Engineer: The target is the arsenical resistance operon trans-acting repressor ArsD, from a Bacteroidota bacterium: MKLELFEPSLCCDSGVCGPEPDKVLIDLQNTIQLLKKAGVETKRYAINQAPLVFVQNVVVRDFIKANGPGKLPLAVLDNKIIKTGDYPTVDELKALIPELNE

The starting nanobody, numbered sequentially along its chain, is: QVQLQESGGGLVQAGGSLRLSCAASGSVSSIWGFDWDRQAPGKQRELVATILSRGETNYADSVKGRFTISRDNAKNTVYLQMNSLKPEDTAVYYCNAWLFLSGGDGETYWGQGTQVTVSS

Co-folded model of the target and the binder:
């Protein structure tokens, strides 16, 4: 079971992007730790850093070509889009991944 | 706005080669990437190769080692060199270009397609 996060361009060289990067980072890191403990592989891809990954995945490629990068991030679980426009919450992931409920 | 014109298709015997061209005009500096797709009769369109404006390339497993995507920036043209052609490569080949707009929306342009027929 693999969760892939396809993310917008996150940062310029100044290192500050978006309104509250520390809170989003903490929430995401906590989520990733829970997934790791449950044996779920997690990968993160930013469109400015790994653009080829966005075209190699047909589901992601079709989404981006239809909707543009403004609808990122995408959460993809086992090649199925489970959330668009925001990161999945722990509760949303628990509904989809029974191992998280231990 | 971007216009795309494909050329170079035709009938070729198995084991032969063809080079497809896709000439781009219009707002070509805005293009983020080019794809070659193909569609055989009764089948879904499939990705064949990608070249990003940064220069990175990607290929479908079915064509790796036989096809090469490249670009000539001076001519605003993308090429698909197809070697060791097989009957299963028979399809209409489409060039497409895609851009990301400042508002975050995506925009894609397609050529009319060029027929490639590989006979035994």
């Amino acid at each position: 079971m693999k969760l892939e996060l396809f993310e917008p361009s996150l940062c310029c060289d100044s290192g500050v992007c978006g309104p509250e990067p520390d809170k989003v980072l903490i929430d995401l890191q906590n989520t990733i730790q829970l997934l790791k403990k449950a044996g779920v592989e997690t990968k993160r891809y930013a469109i400015n850093q790994a653009p080829l990954v966005f075209v190699q995945n047909v589901v992601v490629r079709d989404f981006i070509k239809a909707n543009g990068p403004g609808k990122l991030p995408l959460a993809v679980l086992d090649n199925k889009i489970i959330k668009t426009g925001d990161y999945p919450t722990v509760d949303e992931l628990k509904a989809l991944i029974p191992e998280l409920n231990e | 706005q971007v216009q795309l014109q494909e050329s170079g298709g035709g009938l070729v015997q198995a084991g032969g080669s063809l080079r497809l061209s896709c000439a781009a005009s219009g707002s070509v500096s805005s293009i983020w990437g080019f794809d070659w797709d193909r569609q055989a009769p009764g089948k879904q369109r499939e990705l064949v190769a990608t070249i990003l404006s940064r220069g990175e390339t990607n290929y479908a497993d079915s064509v790796k080692g036989r096809f090469t995507i490249s670009r000539d920036n001076a001519k605003n043209t993308v090429y698909l060199q197809m070697n060791s052609l097989k009957p299963e490569d028979t399809a209409v080949y489409y060039c497409n270009a895609w851009l990301f707009l400042s508002g975050g929306d995506g925009e894609t342009y397609w050529g009319q397609g060029t027929q490639v027929t590989v006979s035994s």

Analyst: All structures and binding effects here come from computational prediction, with no laboratory measurement behind them.

Engineer: The first step gives the nanobody tyrosine in place of Asn58, valine in place of Gly106 and arginine in place of Thr108. Asn58 hydrogen-bonds to target Gln56, and the other two graze target Lys65. Would you expect this to destabilise the complex?

Analyst: Yes, it is likely much less stable, with no reliable pose. Arginine may repel target Lys65, but the three effects can't be separated. The starting design remains the parent sequence.

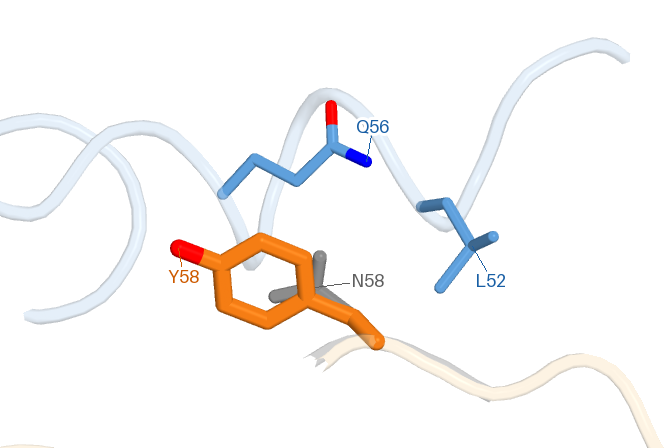
Tyrosine in place of Asn58, overlaid on the parent pose by target Leu52 and Gln56, with the old side chain gray, the new orange and the target blue. Only one of the repeated predictions is pictured each time, with dashes for its possible hydrogen bonds; only those that persist from model to model count as bonds in the text.

Engineer: Next come lysine in place of Asp35, phenylalanine in place of Asn96 and asparagine in place of Asp105. Asp35 forms salt bridges with target Arg61 and Lys65, Asn96 hydrogen-bonds to that lysine, and Asp105 skims the target's Asn67–Pro69 loop. Does binding go down?

Analyst: Yes, predicted binding drops steeply and the pose becomes uncertain. Target Lys65 probably loses two polar partners and faces a like charge instead.

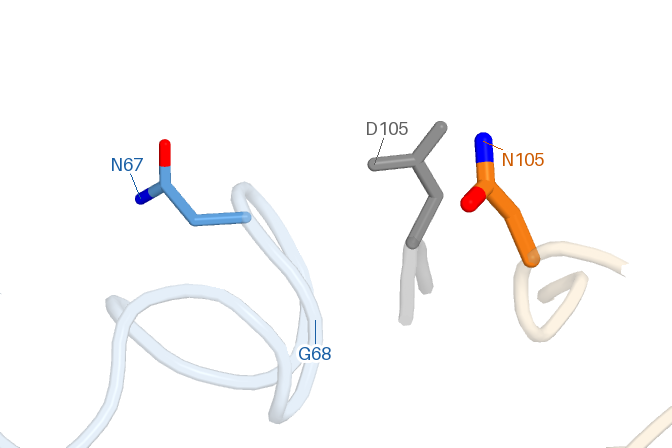
Asparagine in place of Asp105, overlaid on the parent pose by target Asn67 and Gly68.

Engineer: Glu56 in CDR2 rests against target Leu52. Is tyrosine in place of both Glu56 and Asn96, the partner of target Lys65, an upgrade?

Analyst: No, a predicted downgrade, without a dependable pose. A ring at 96 may be too bulky to preserve asparagine's hydrogen bond.

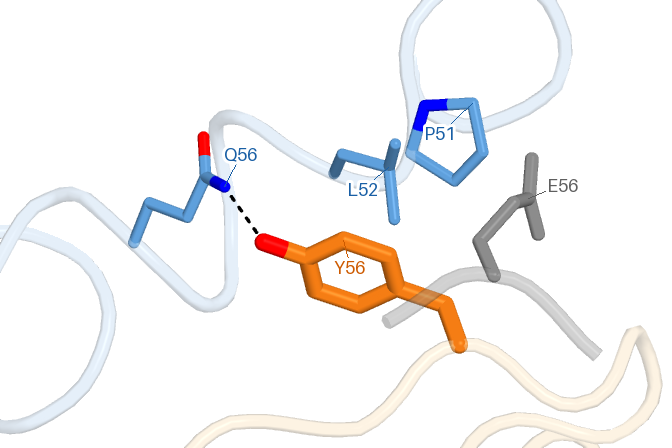
Tyrosine in place of Glu56, with target Pro51, Leu52 and Gln56.

Engineer: Phe100 in CDR3 lies against target Ile47, Ile64 and Pro69, while Asn58 holds target Gln56. True or false: histidine in place of Asn58 with isoleucine in place of Phe100 strengthens binding.

Analyst: False; predicted binding weakens, and the placement is unclear. Isoleucine may be too short to span that hydrophobic patch, though histidine could also contribute.

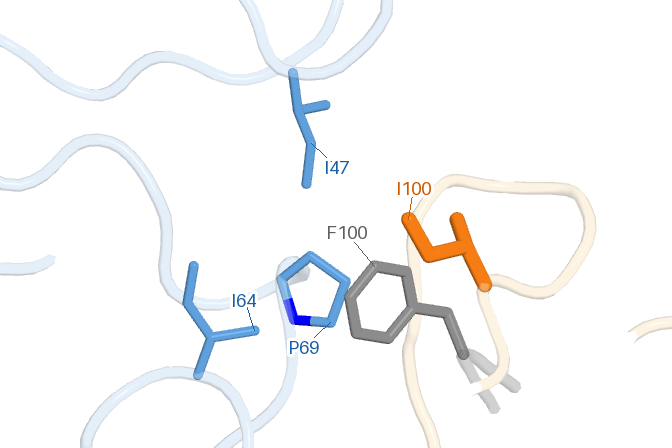
Isoleucine in place of Phe100, with target Ile47, Ile64 and Pro69.

Engineer: Now tyrosine in place of Trp32, serine in place of Arg54 and isoleucine in place of Trp98. Trp32 covers target Ile47 and Pro51, Arg54 touches Pro51 and hydrogen-bonds to the Asn48 backbone, and Trp98 meets Val55 and Lys65. Should I worry about binding?

Analyst: Yes, it is predicted to worsen greatly, with no convincing pose. All three side chains shrink, probably leaving much less surface buried.

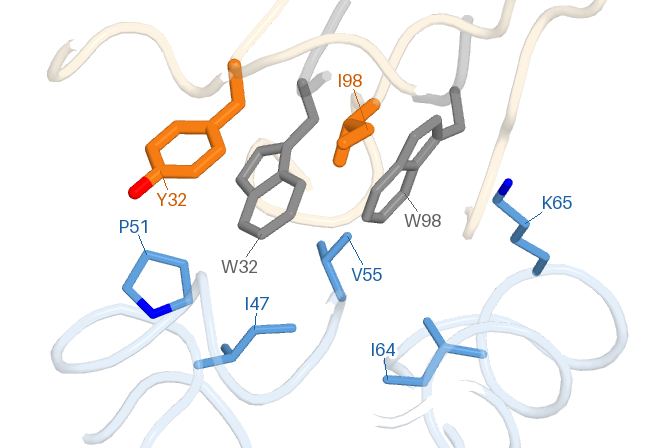
Isoleucine in place of Trp98 and tyrosine in place of Trp32, with target Ile47, Pro51, Val55, Ile64 and Lys65.

Engineer: Take glycine in place of Glu56, leucine in place of Gly104 and aspartate in place of Gly106. Glu56 touches target Leu52, Gly104 makes a backbone-to-backbone hydrogen bond with target Gly70, and Gly106 brushes the same loop. Would this destabilise the complex?

Analyst: Yes, severely, in the prediction, and no clear pose emerges. The close backbone approach at 104 may leave little room for a side chain.

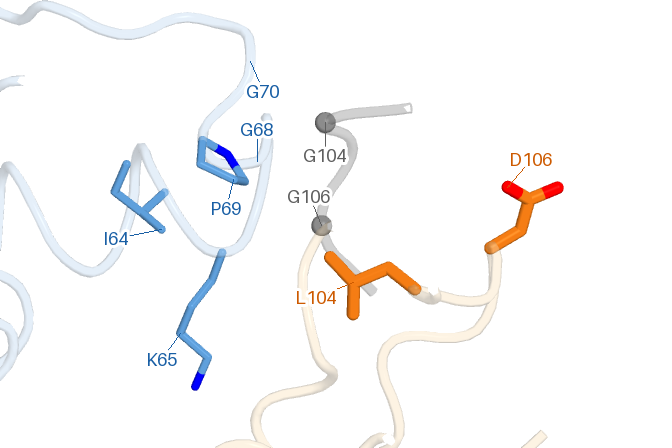
Leucine in place of Gly104 and aspartate in place of Gly106, overlaid on the parent pose by target Ile64, Lys65 and Gly68–Gly70.

Engineer: What about leucine in place of Trp32, aspartate in place of Glu56 and alanine in place of Gly104? The originals contact target Ile47 and Pro51, Leu52, and Gly70, respectively. Does binding fall?

Analyst: Yes, modelled binding falls a long way, and the pose is unresolved. Even a methyl group might disturb the loop at 104, but losing tryptophan's broad face could matter as much.

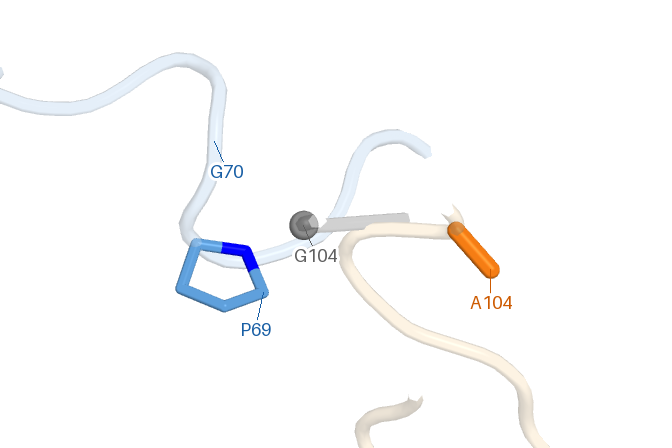
Alanine in place of Gly104, overlaid on the parent pose by target Pro69 and Gly70.

Engineer: The nanobody's Leu52 sits against target Pro51 and Leu52, while glycines 104 and 106 face the target's Asn67–Gly70 loop. Is phenylalanine in place of Leu52, lysine in place of Gly104 and alanine in place of Gly106 an upgrade?

Analyst: No, a large predicted downgrade, lacking a trustworthy pose. Crowding at 52 or 104 is plausible.

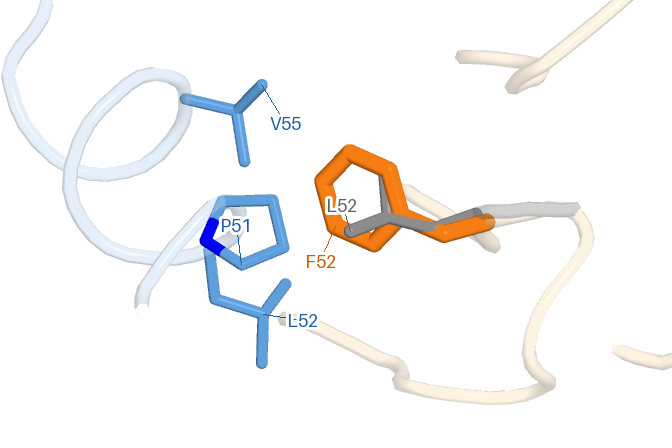
Phenylalanine in place of nanobody Leu52, overlaid on the parent pose by target Pro51, Leu52 and Val55.

Engineer: Leu99 has no steady target contact, and Asp105 and Gly106 only skim that loop. True or false: aspartate in place of Leu99, glutamate in place of Asp105 and alanine in place of Gly106 strengthen binding.

Analyst: True, predicted binding improves, and this becomes the parent sequence. Asp99 stays off the target, Glu105 keeps the same light contacts, and Ala106 also grazes target Ile64. Trp32 gains target Val55 and Trp98 gains Ile64, while Phe100 loses Ile47. CDR3 may settle more snugly, though no single replacement can be credited.

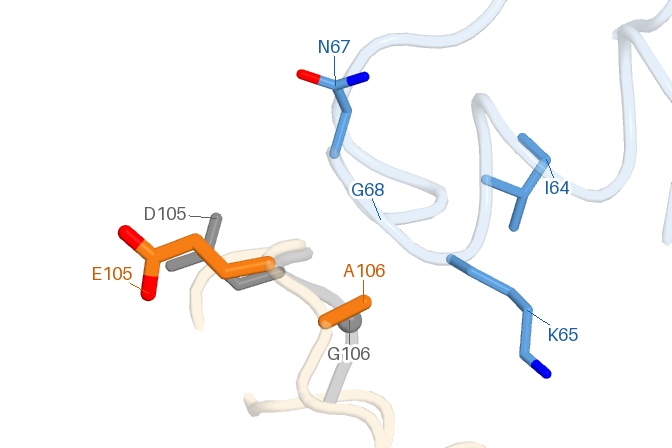
Alanine in place of Gly106 and glutamate in place of Asp105, with target Ile64, Lys65, Asn67 and Gly68.

Engineer: On that parent, take threonine in place of Glu56, serine in place of Gly104 and valine in place of Thr108. The originals meet target Leu52, Gly70 and Lys65, respectively. Should I fear for binding?

Analyst: Yes, it is predicted to be far weaker, with the pose in doubt. Glycine may allow a backbone shape at 104 that other residues resist.

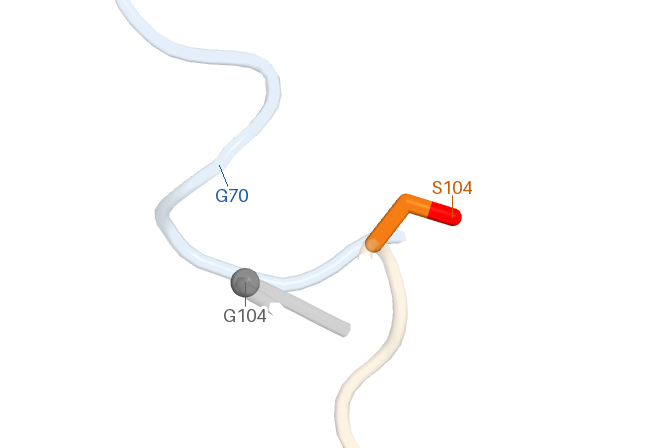
Serine in place of Gly104, overlaid on the parent pose by target Gly70.

Engineer: Next, threonine in place of Val28, which has no steady target contact, and glycine in place of Asn58, which hydrogen-bonds to target Gln56. Would you expect a less stable complex?

Analyst: No, it is likely stabilised, and both replacements enter the parent sequence. Thr28 stays off the target, Gly58 only brushes target Leu52 and Gln56, and framework Leu47 gains target Val55. The hydrogen bond seems dispensable, but the contacts don't clearly explain the gain.

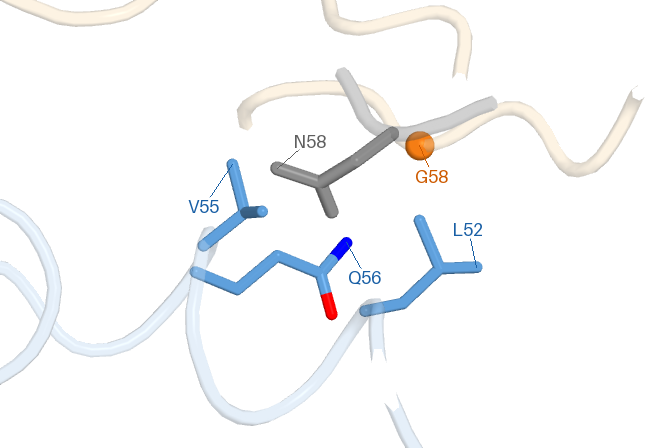
Glycine in place of Asn58, with target Leu52, Val55 and Gln56.

Engineer: Then leucine in place of Arg54, alanine in place of Gly58 and isoleucine in place of Glu105. Arg54 holds the target's Asn48 backbone and Pro51; the other two make only glancing contacts. Does binding go down?

Analyst: Yes, sharply in the prediction, leaving no credible pose. Leucine's side chain cannot donate a hydrogen bond as arginine's can, which may be part of the cost.

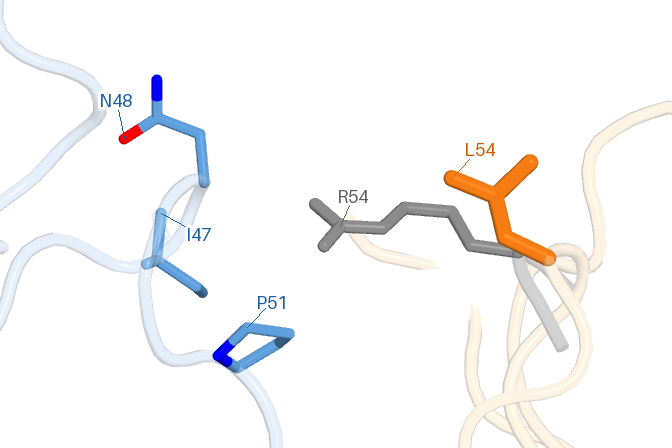
Leucine in place of Arg54, overlaid on the parent pose by target Ile47, Asn48 and Pro51.

Engineer: Gly33 and Phe34 in CDR1 have no steady target contact, and Gly58 grazes target Leu52 and Gln56. Is alanine in place of Gly33, methionine in place of Phe34 and tyrosine in place of Gly58 an upgrade?

Analyst: Yes, a predicted upgrade and the new parent sequence. Tyr58 lies against target Val55 and Gln56, and Thr108 gains a hydrogen bond to the target's Lys65 backbone. Asp35 and Asp37 lose their salt bridges to target Arg61, and Leu47 loses Val55. The ring's coverage of the helix may compensate, although Ala33 and Met34, still off the target, could help indirectly. So tyrosine at 58, also present in the first step, suits at least this background.

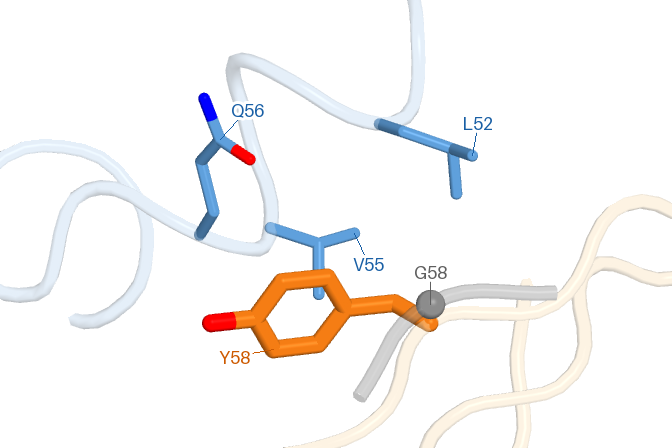
Tyrosine in place of Gly58, with target Leu52, Val55 and Gln56.

Engineer: Asp35 still pairs with target Lys65, Thr50 touches target Val55, and Tyr58 covers Val55 and Gln56. True or false: tyrosine in place of Asp35, valine in place of Thr50 and aspartate in place of Tyr58 strengthen binding.

Analyst: False; predicted binding is much weaker, with no firm pose. Removing the salt bridge and putting a charge beside hydrophobic target Val55 may both hurt.

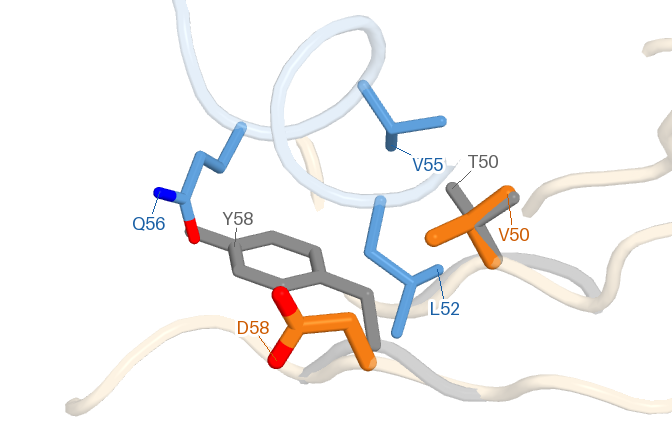
Aspartate in place of Tyr58 and valine in place of Thr50, overlaid on the parent pose by target Leu52, Val55 and Gln56.

Engineer: Consider methionine in place of Gly104, the partner of target Gly70, and leucine in place of Ala106, which skims target Ile64, Lys65, Asn67 and Gly68. Could that wreck binding?

Analyst: Yes, binding is predicted to suffer badly, and the placement is unreliable. Two larger side chains probably push the facing loops apart.

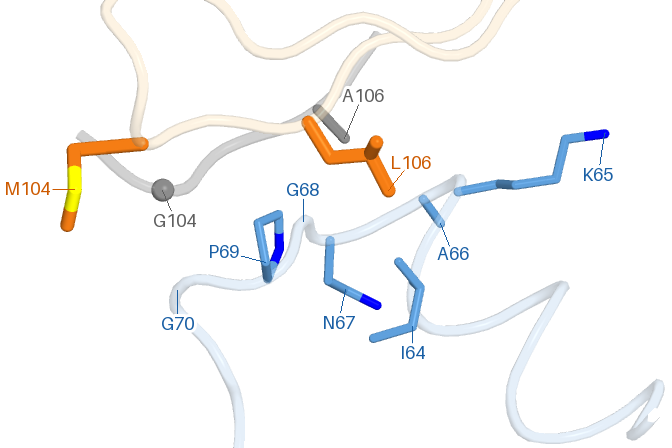
Leucine in place of Ala106 and methionine in place of Gly104, overlaid on the parent pose by target Ile64–Gly70.

Engineer: Now isoleucine in place of Thr50, histidine in place of Gly104 and tyrosine in place of Glu105. Thr50 meets target Val55, Gly104 bonds to Gly70, and Glu105 brushes Asn67–Pro69. Would this destabilise the complex?

Analyst: Yes, it is likely strongly destabilised, with no settled pose. Adjacent rings may not fit against the target loop.

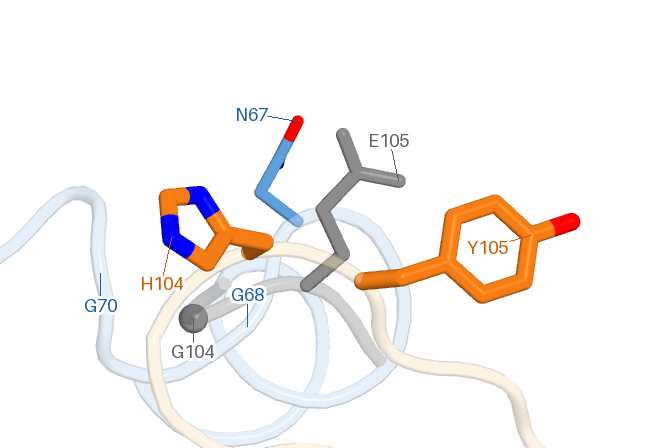
Histidine in place of Gly104 and tyrosine in place of Glu105, overlaid on the parent pose by target Asn67, Gly68 and Gly70.

Engineer: Take phenylalanine in place of Thr50, isoleucine in place of Tyr58 and serine in place of Gly104. Thr50 and Tyr58 share target Val55, Tyr58 also touches Gln56, and Gly104 holds Gly70. Does binding drop?

Analyst: Yes, predicted binding drops heavily, and the pose shifts. Phe50 and Ile58 both touch target Val55, and Ile58 also meets Leu52 and Gln56, but Ser104 leaves Gly70 and merely grazes Pro8 and Ser9. Arg54 loses target Asn48 and Pro51, and Phe100 trades Ile64 for Asn48. Asp37 and Trp110 pick up target Lys65, which apparently cannot make up for the lost anchors.

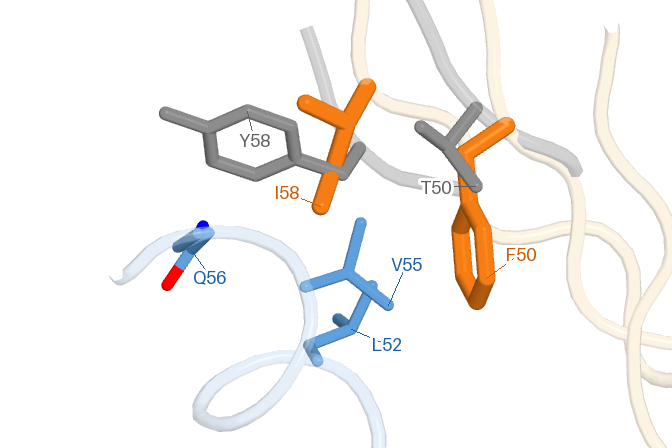
Isoleucine in place of Tyr58 and phenylalanine in place of Thr50, with target Leu52, Val55 and Gln56.

Engineer: Which design is best overall?

Analyst: The parent sequence carrying Thr28, Ala33, Met34, Tyr58, Asp99, Glu105 and Ala106. It is predicted to bind far better than the start, with a confident interface: QVQLQESGGGLVQAGGSLRLSCAASGSTSSIWAMDWDRQAPGKQRELVATILSRGETYYADSVKGRFTISRDNAKNTVYLQMNSLKPEDTAVYYCNAWDFLSGGEAETYWGQGTQVTVSS

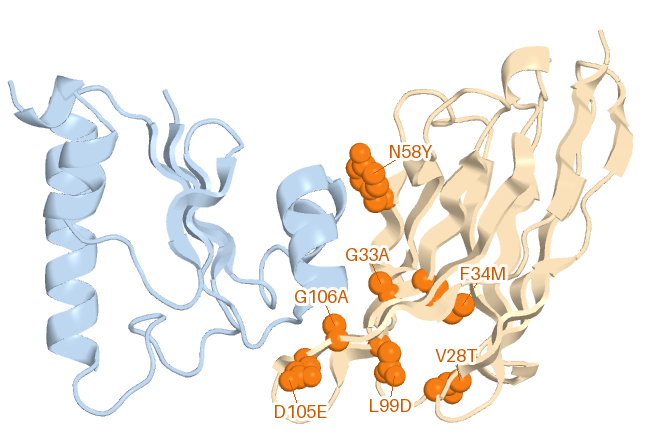
The final complex, with the target pale blue, the nanobody pale orange and side chains that differ from the start as orange spheres.

Engineer: What does this target want from a binder?

Analyst: The predictions favor broad aromatic and hydrophobic coverage of target Ile47, Pro51, Leu52, Val55, Ile64 and Pro69. The nanobody's Trp32, Leu52, Tyr58, Trp98 and Phe100 provide most of it, helped by Thr50 and Glu56. Target Lys65 suits polar partners: an acid at 35 and hydrogen bonds from Asn96 and Thr108. Arg54 and Gly104 anchor the target backbone at Asn48 and Gly70, whereas salt bridges to target Arg61 appear expendable.

Every variant lacking Gly104 is predicted to bind far worse, though each carries other replacements too. The predictions therefore favor keeping that glycine and a small residue at 106, while avoiding smaller side chains at 32, 54, 98 and 100, rings at 96, and positive charge facing target Lys65.